The target is a lasso peptide biosynthesis B2 protein from Solirubrobacterales, or possibly one domain of it: MRRRPEIADARAAWWTWRAVRDVRAQLRAGAVRDVRVPAPPAVPERAGRAVRLILRRESPSCFERSLVLQRWLAAQGQPVDLIVGTEGGARGNFTAHAWLDGESQPDGHRYVEMLRLAP

The starting binder is a nanobody: QVQLQESGGGLVEAGGSLRLSCLGSGLENGVLAMGWFRQAPGKEREFVASIDVENGTTNYADSVKGRFTISRDNAKNTVYLQMSSLKPEDTAVYYCAGLFPAGFTVWGQGTQVTVSS

A model of the two together, with the target as the first chain:
């Protein structure tokens, strides 16, 4: 990489900000399996810290976050499946959750896979 | 408004078979997957089987693989669970679930399956 690290971080951050908004708009328009995440810039893997920082700041839904992060990881040669599932719990915990294969589940939750989307 | 209605539960002897049905209404709003969960008395609700409504890919809990089959009739908006080689430990209330966009799940009221020794 011939560019300075802070430029790579800035490019990754800008891409992440735009990608979240693009994914959100597509989801609101009814796309689900057809959501197309814009290609990330060709920057070093360490710029992923900027990706994760922007994801935290933008407060995306779990599906928005997982789609954007999945696309970033695939571009870094680290493809992972996106999993969508629900809790098996009874009392009104009928929310779905989306995460990437291998991620820890949130404290106290045991989401069960119902759907798996390849990058 | 999405609604799910299970049917087909009952009492059956070990080694027997049952077919559960889940009739859905309002599914045209983009259901992603349908599935079955079960809950035995005093236990947490557990996953049984799911089917991807677009491509038909199925997934099963290890405890039911080879014995249970999930299927879907697209024309009738109905999902089935064919249960074979039933065991007493399969005794539970079986719930149909639908996974939808925007991260929510719809559940039916449940149907009781009781497997006697």
């Amino acid at each position: 990489m011939r560019r300075r690290p802070e430029i790579a971080d800035a490019r990754a951050a800008w891409w992440t900000w735009r990608a979240v908004r693009d994914v959100r708009a597509q989801l609101r328009a009814g796309a689900v399996r057809d959501v197309r995440v814009p290609a990330p810039p060709a920057v070093p893997e360490r710029a992923g810290r900027a990706v994760r920082l922007i994801l935290r700041r933008e407060s995306p839904s779990c599906f928005e976050r997982s789609l954007v992060l999945q696309r970033w990881l695939a571009a870094q040669g680290q493809p992972v499946d996106l999993i969508v599932g629900t809790e098996g719990g009874a009392r009104g915990n009928f929310t779905a959750h989306a995460w990437l294969d291998g991620e820890s589940q949130p404290d106290g939750h045991r989401y069960v896979e119902m759907l798996r989307l390849a990058p | 408004q999405v609604q799910l209605q299970e049917s087909g539960g009952g009492l059956v002897e070990a080694g027997g078979s049952l077919r559960l049905s889940c009739l859905g209404s309002g599914l045209e709003n983009g259901v992603l997957a349908m599935g079955w969960f079960r809950q035995a008395p005093g236990k947490e609700r557990e996953f049984v089987a799911s089917i991807d409504v677009e491509n038909g890919t199925t997934n099963y809990a290890d405890s039911v693989k080879g014995r249970f089959t999930i299927s879907r009739d697209n024309a009738k908006n109905t999902v089935y669970l064919q249960m074979s080689s039933l065991k007493p430990e399969d005794t539970a209330v079986y719930y149909c679930a639908g996974l939808f966009p925007a991260g929510f799940t719809v559940w039916g009221q449940g149907t009781q399956v009781t497997v006697s020794s």

Residues are numbered sequentially along each chain, without an antibody numbering scheme. The structures and binding changes here are all computed, so they are plausible estimates that no experiment has checked.

The site centres on target strands carrying Val84, Thr86, Ala96, Met114 and Leu115, with the Val32 and Arg33 loop alongside. The nanobody's CDR3 lies against the strands, pairing the backbone of its Gly103 with target Ala96, while framework residues Phe37, Phe47 and Trp107 add aromatic packing. In CDR2, Ser50 hydrogen-bonds to the backbone of target Met114, and Asp52 and Glu54 form salt bridges with target Arg33. Every change below is made in the nanobody.

## Design 1: position 103

Changing Gly103 to Phe in CDR3 raises computed binding over the starting design. Glycine offers only its backbone hydrogen bond to target Ala96, whereas the ring reaches target Val32, Phe63 and Val84. Covering that hydrophobic patch probably outweighs losing the bond. This design becomes the current lead.

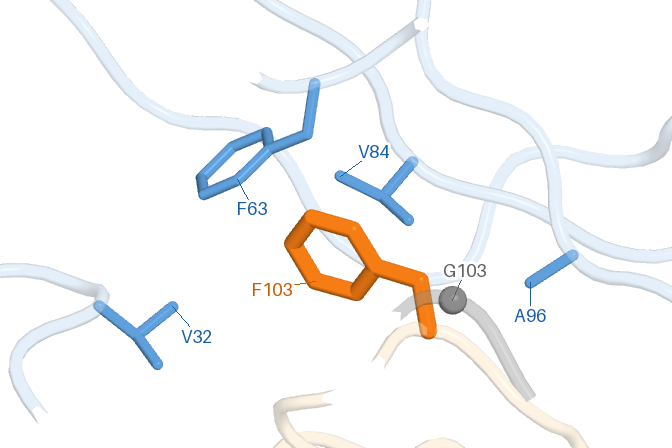
Gly103 to Phe, with the old side chain gray, the new one orange, and target Val32, Phe63, Val84 and Ala96 blue. Dashes in these pictures mark polar contacts in a single prediction; a bond that most other predictions lack is treated as absent in the text.

## Design 2: positions 54, 55 and 103

With Glu54 to Arg and Asn55 to Thr in CDR2, plus Phe103 to Met, computed binding goes up again. The flexible methionine keeps target Phe63 and Val84, adds Cys62 and the Ala96 to Ala98 stretch, and restores the backbone bond to Ala96. Arg54 still lies against target Arg33 but trades a salt bridge for like charges, and Thr55 only grazes it. Methionine is the likeliest contributor, though it is not tested alone. All three changes carry forward.

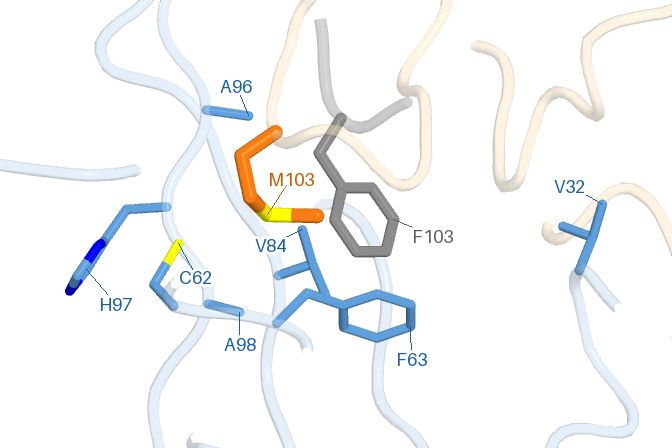
Phe103 to Met, with target Val32, Cys62, Phe63, Val84 and Ala96 to Ala98.

## Design 3: position 35

Computed binding goes down when Gly35 changes to Ser. Either residue only brushes target Met114, so the direct contacts explain little. Nearby, the nanobody's Phe37 loses Met114 and its Ala33 shifts from Leu115 to Met114, suggesting that even a small side chain here disturbs the neighbours.

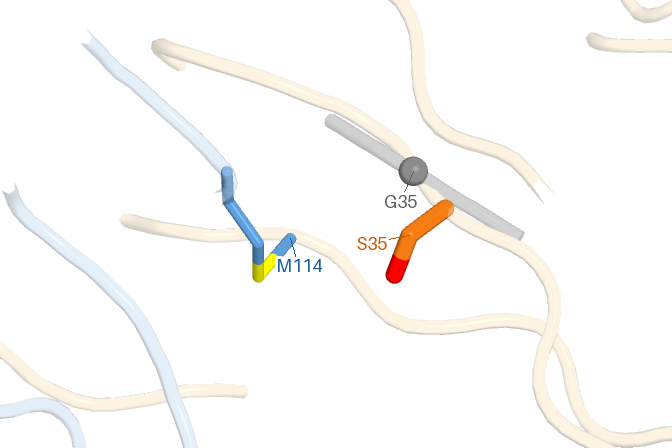
Gly35 to Ser, beside target Met114.

## Design 4: position 33

Ala33 to Val, in CDR1, sends computed binding up. Alanine touches target Leu115, while the branched valine spans both Leu115 and Met114, plausibly filling spare room over these nonpolar side chains. Around it, the nanobody's Leu32 and Leu99 give up Leu115, but Leu99 gains target Gly85 and Ala96, and Phe37 gains target Val112. Val33 joins the current lead.

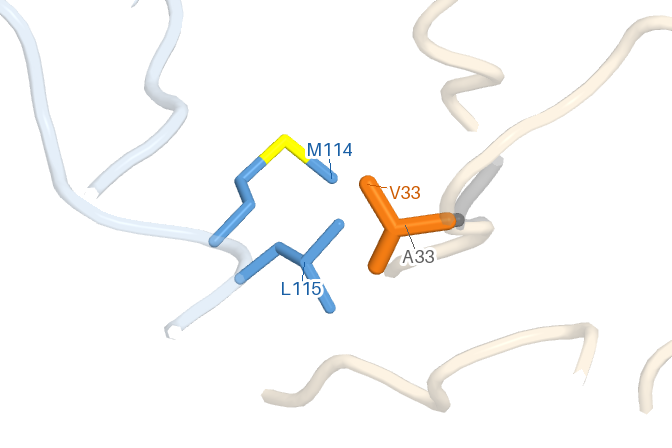
Ala33 to Val, with target Met114 and Leu115.

## Design 5: positions 31, 33 and 54

Combining Val31 to Gly, Val33 to Lys and Arg54 to Ser makes computed binding fall sharply. No reliable complex emerges, so only the old contacts offer clues. Val31 skims target Val32 and Arg54 rests on target Arg33. Lysine in place of Val33 would put a charge against target Met114 and Leu115, making it a suspect, but the three effects cannot be separated.

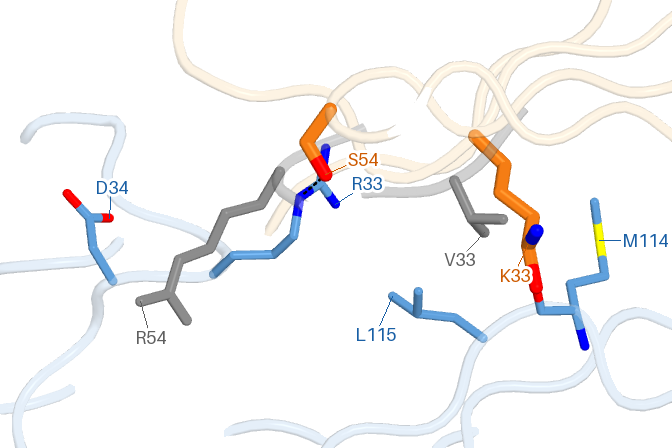
Val33 to Lys and Arg54 to Ser, with target Arg33, Asp34, Met114 and Leu115.

## Design 6: position 52

Asp52 to Leu brings a large drop in computed binding, and the nanobody has no dependable placement. In the current lead the aspartate sits against target Leu115, so leucine might seem a natural partner. The contacts don't explain the loss; perhaps the short, polar side chain helps shape CDR2.

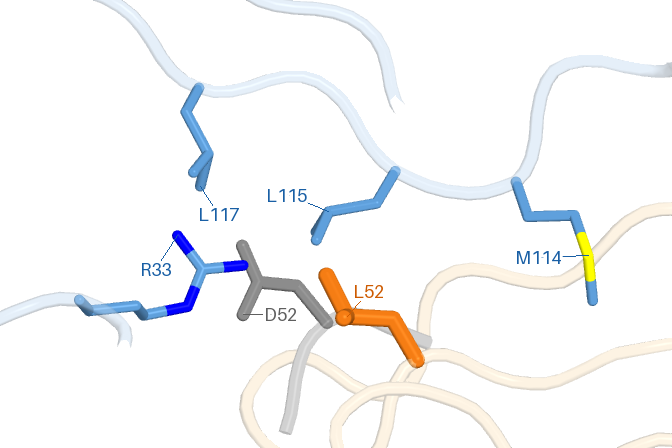
Asp52 to Leu, with target Arg33, Met114, Leu115 and Leu117.

## Design 7: positions 52 and 53

Asp52 to Trp together with Val53 to Glu lowers computed binding. Tryptophan keeps target Leu115 and extends to Leu117, and glutamate forms a salt bridge with target Arg33 where valine had no steady partner. These apparent gains leave the result unexplained, although it fits a cost for replacing Asp52.

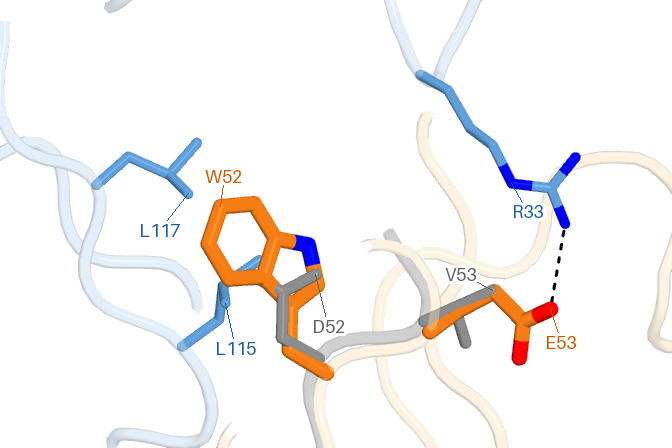
Asp52 to Trp and Val53 to Glu, with target Arg33, Leu115 and Leu117.

## Design 8: positions 28 and 104

After Glu28 to Gln and Phe104 to Tyr, computed binding is essentially unchanged. Neither residue at 28 engages the target consistently. The ring at 104 glances off target Ala96, and as tyrosine also off Phe94. Both positions seem peripheral enough to accept conservative changes, and neither change is kept.

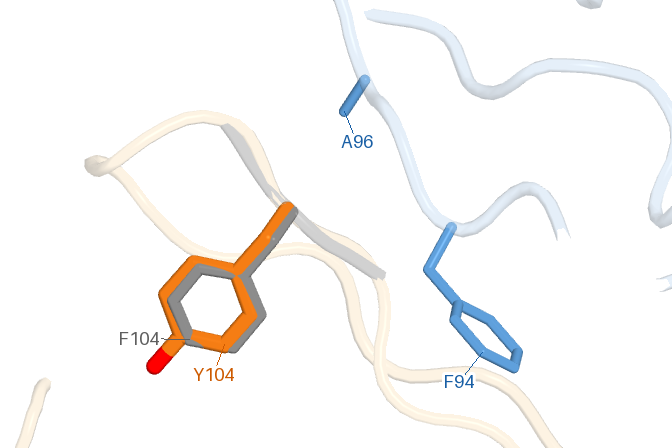
Phe104 to Tyr, near target Phe94 and Ala96.

## Design 9: positions 52 and 99

Computed binding goes far down with Asp52 to Glu and Leu99 to Phe. Glutamate keeps the contact with target Leu115. The ring at 99 retains target Ala96 and Met114 but exchanges Val84 and Gly85 for Thr86. The whole nanobody shifts, losing Ser50's hydrogen bond and Phe37's hold on target Val112 and Met114. The ring may be too bulky, though the change at 52 could also be responsible.

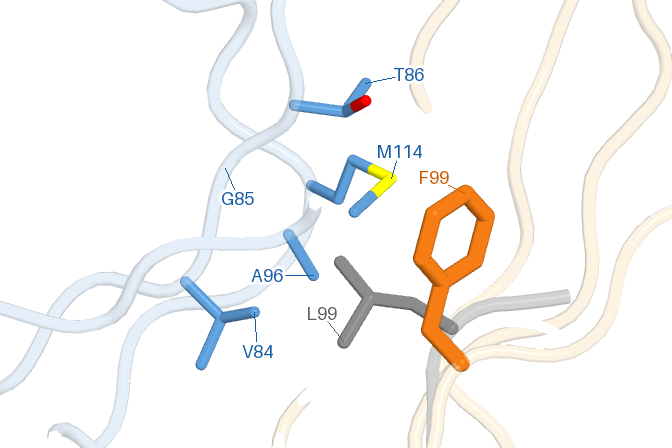
Leu99 to Phe, with target Val84, Gly85, Thr86, Ala96 and Met114.

## Design 10: positions 101 and 103

Pro101 to Trp and Met103 to Tyr together cut computed binding steeply. Proline sits on target Val32 and Phe63, while tryptophan moves out to Ala29 and Gly30. Tyrosine hydrogen-bonds to target Ser61 and the backbone of Phe63 and Glu64, but abandons the Ala96 strand. The nanobody is displaced, as though CDR3 cannot seat both large rings.

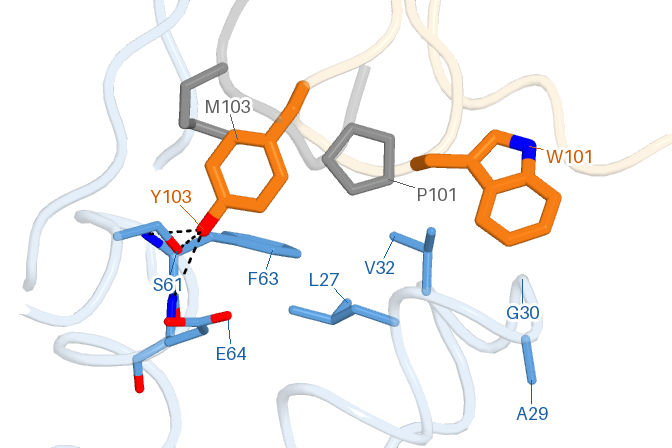
Pro101 to Trp and Met103 to Tyr, with target residues including Ala29, Gly30, Val32, Ser61, Phe63 and Glu64.

## Design 11: position 103

On its own, Met103 to Tyr drives computed binding far down. Tyrosine lies against target Ser61, Cys62 and Phe63, giving up Val84, the Ala96 to Ala98 stretch and the backbone bond. Since phenylalanine improved on glycine here, a ring is not ruled out. More likely the rigid, hydroxyl-tipped side chain cannot follow methionine into this largely nonpolar pocket.

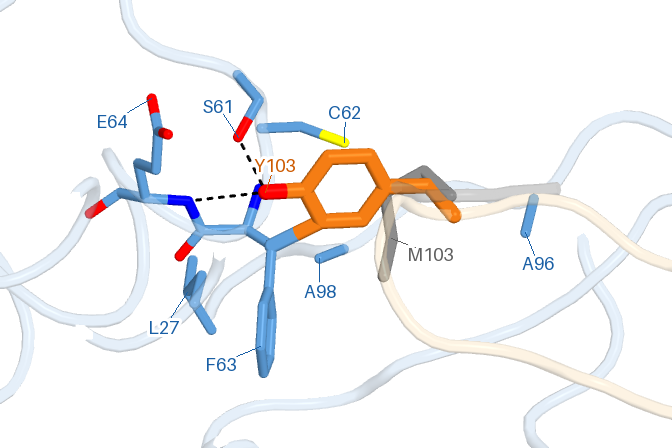
Met103 to Tyr, with target residues including Ser61, Cys62, Phe63, Ala96 and Ala98.

## Design 12: positions 50 and 104

Ser50 to Gly, paired with Phe104 to Tyr, leaves computed binding about level. Serine's hydrogen bond to the backbone of target Met114 disappears, but the nanobody's Asn59 supplies one instead, and its Phe47 now meets Met114. Tyr104 again makes only slight contact with target Phe94 and Ala96. The current lead stands.

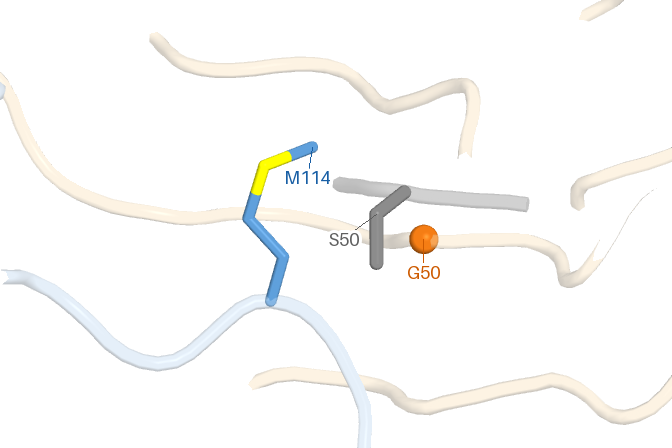
Ser50 to Gly, beside target Met114.

## Design 13: position 50

With Ser50 to Gly alone, computed binding again holds steady. Glycine hardly reaches target Met114 and Leu115, and the nanobody's Asn59 and Phe47 step in as before. The Met114 backbone can apparently take its hydrogen bond from either donor. Ser50 stays.

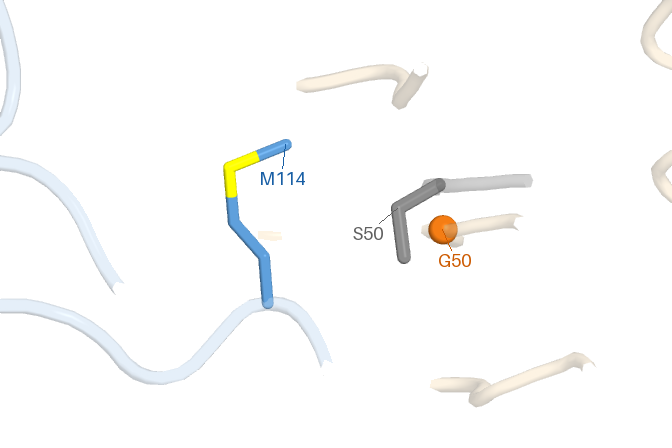
Ser50 to Gly as a single change, with target Met114.

## Design 14: positions 32 and 50

A large loss of computed binding follows Leu32 to Trp and Ser50 to Thr. Tryptophan keeps target Phe63 but exchanges Val32 for Leu115. Threonine loses serine's hydrogen bond, with no replacement of the kind seen with glycine. The nanobody's Phe37 and Asp52 also lose contacts, so added bulk at either position may be prying the surfaces apart.

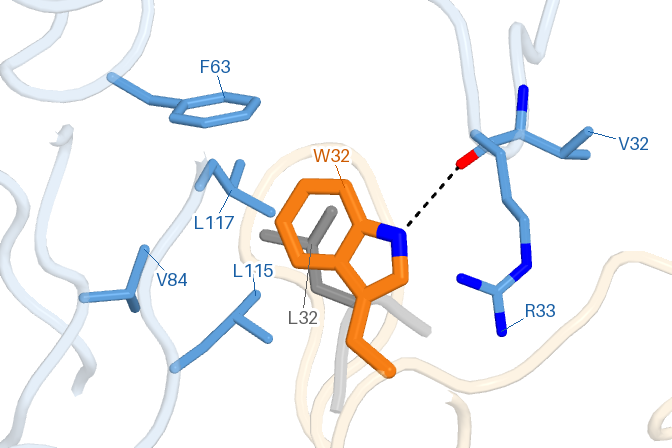
Leu32 to Trp, with target residues including Val32, Phe63 and Leu115.

## Design 15: positions 30, 35 and 105

Gly30 to Asp, Gly35 to Ala and Thr105 to Arg jointly take computed binding far down. Aspartate meets the nonpolar target Val32, and alanine loses glycine's faint contact with target Met114. Arginine drops threonine's hydrogen bond and packing with target Thr86, turning to Phe94 instead. The nanobody shifts and its Phe37 leaves target Val112 and Met114. Any of the three could be responsible.

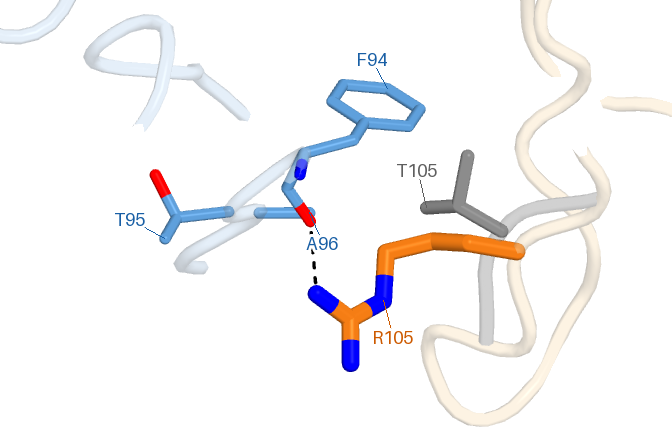
Thr105 to Arg, with the old binder laid onto the new pose, near target Phe94, Thr95 and Ala96.

## Design 16: position 54

Arg54 to Lys makes no real difference to computed binding. Lysine still lies along target Arg33 and adds a salt bridge to target Asp34, while the nanobody's Leu99 loses Met114. A salt bridge at the rim may be worth little because water competes for both charges. Arg54 remains.

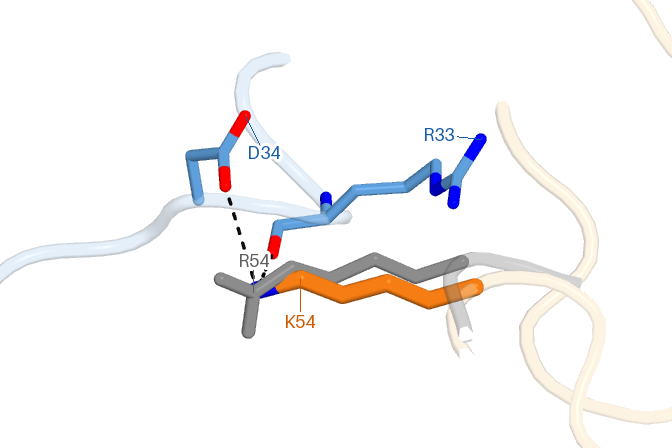
Arg54 to Lys, with target Arg33 and Asp34.

## Design 17: positions 104 and 105

Computed binding drops heavily with Phe104 to Lys and Thr105 to Leu. Lysine finds no steady partner, and leucine moves to target Ala96, giving up the hydrogen bond and packing at Thr86. Both replacements of Thr105 lose that contact, which hints that it matters, but neither is isolated. Removing the ring at 104 might also unsettle CDR3.

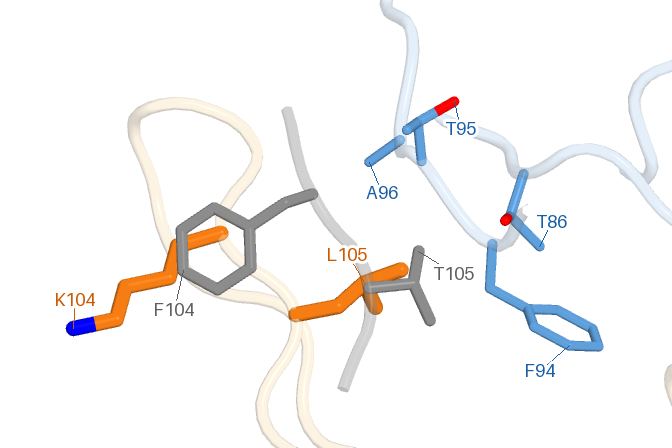
Phe104 to Lys and Thr105 to Leu, with target Thr86, Phe94, Thr95 and Ala96.

## Design 18: positions 53 and 101

Val53 to Ile with Pro101 to Ala takes computed binding up. The longer isoleucine reaches target Arg33, which valine does not steadily touch. Alanine keeps proline's contacts with target Val32 and Phe63 and may let CDR3 settle more freely. Either could account for the gain, and both enter the current lead.

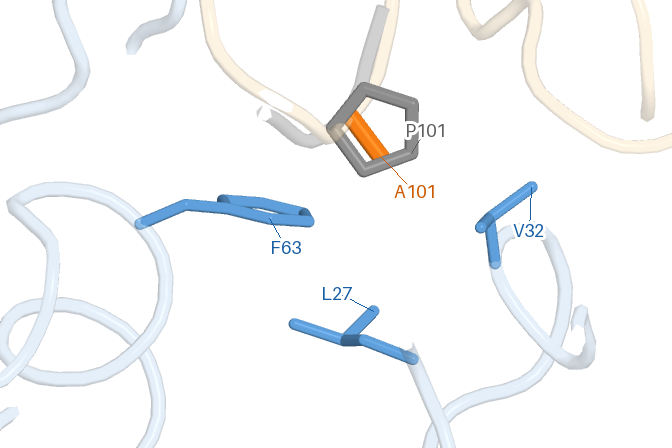
Pro101 to Ala, with target Leu27, Val32 and Phe63.

## Design 19: position 99

When Leu99 changes to Arg, computed binding plunges and no trustworthy arrangement is found. Leucine sits among target Val84, Gly85, Ala96 and Met114. Arginine would presumably bury a long, charged side chain there with no acidic partner.

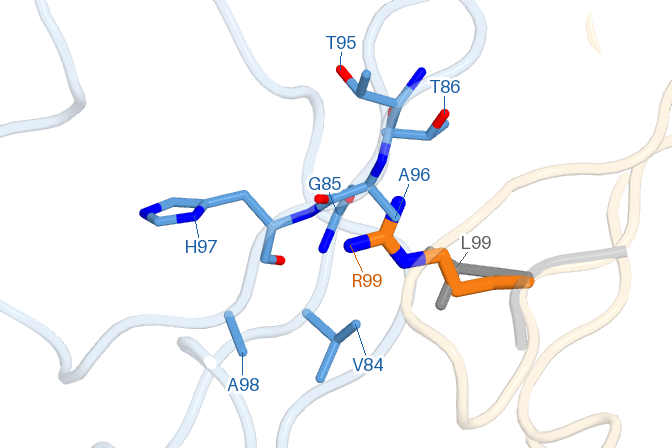
Leu99 to Arg, with the variant laid onto the earlier design's pose, near target Val84 to Thr86 and Thr95 to Ala98.

## What the target asks of a binder

The best overall is design 18, with computed binding far above the start and a confidently modelled interface. It carries Ala33 to Val, Val53 to Ile, Glu54 to Arg, Asn55 to Thr, Pro101 to Ala and Gly103 to Met: QVQLQESGGGLVEAGGSLRLSCLGSGLENGVLVMGWFRQAPGKEREFVASIDIRTGTTNYADSVKGRFTISRDNAKNTVYLQMSSLKPEDTAVYYCAGLFAAMFTVWGQGTQVTVSS

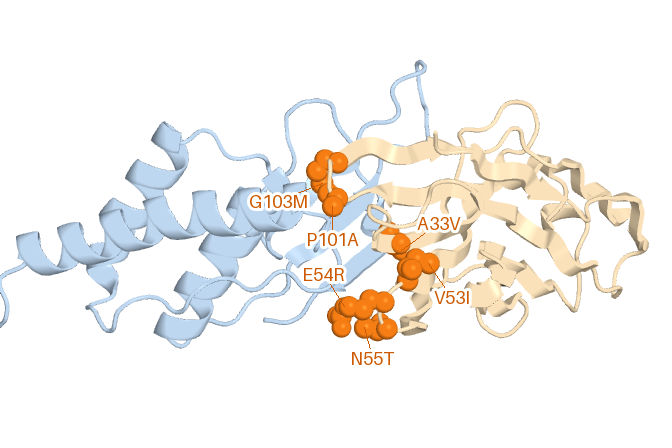
The final complex, with the target pale blue, the binder pale orange and the side chains that differ from the start as orange spheres.

The predictions favor closely fitted nonpolar side chains across the centre. On the nanobody, that means Met103 reaching target Cys62, Phe63 and Val84 while pairing with the Ala96 backbone, Leu99 between target Val84, Ala96 and Met114, and Val33 over target Met114 and Leu115. Leu32 and a small residue at 101 cover target Val32 and Phe63, and the framework's Phe37, Phe47 and Trp107 extend the contact across target Thr86, Phe94 and Val112.

They also favor keeping Asp52, Gly35 and probably Thr105, with its hydrogen bond to target Thr86. Beside target Arg33, packing from Ile53 and Arg54 serves without a salt bridge. There is latitude for Ser or Gly at 50, Arg or Lys at 54, and Phe or Tyr at 104.

The clearest changes to avoid are Tyr at 103, Arg at 99, Leu at 52 and Ser at 35. Large rings at 32, 99 or 101 and a charge at 33 also look unfavorable, although these were only tried alongside other changes.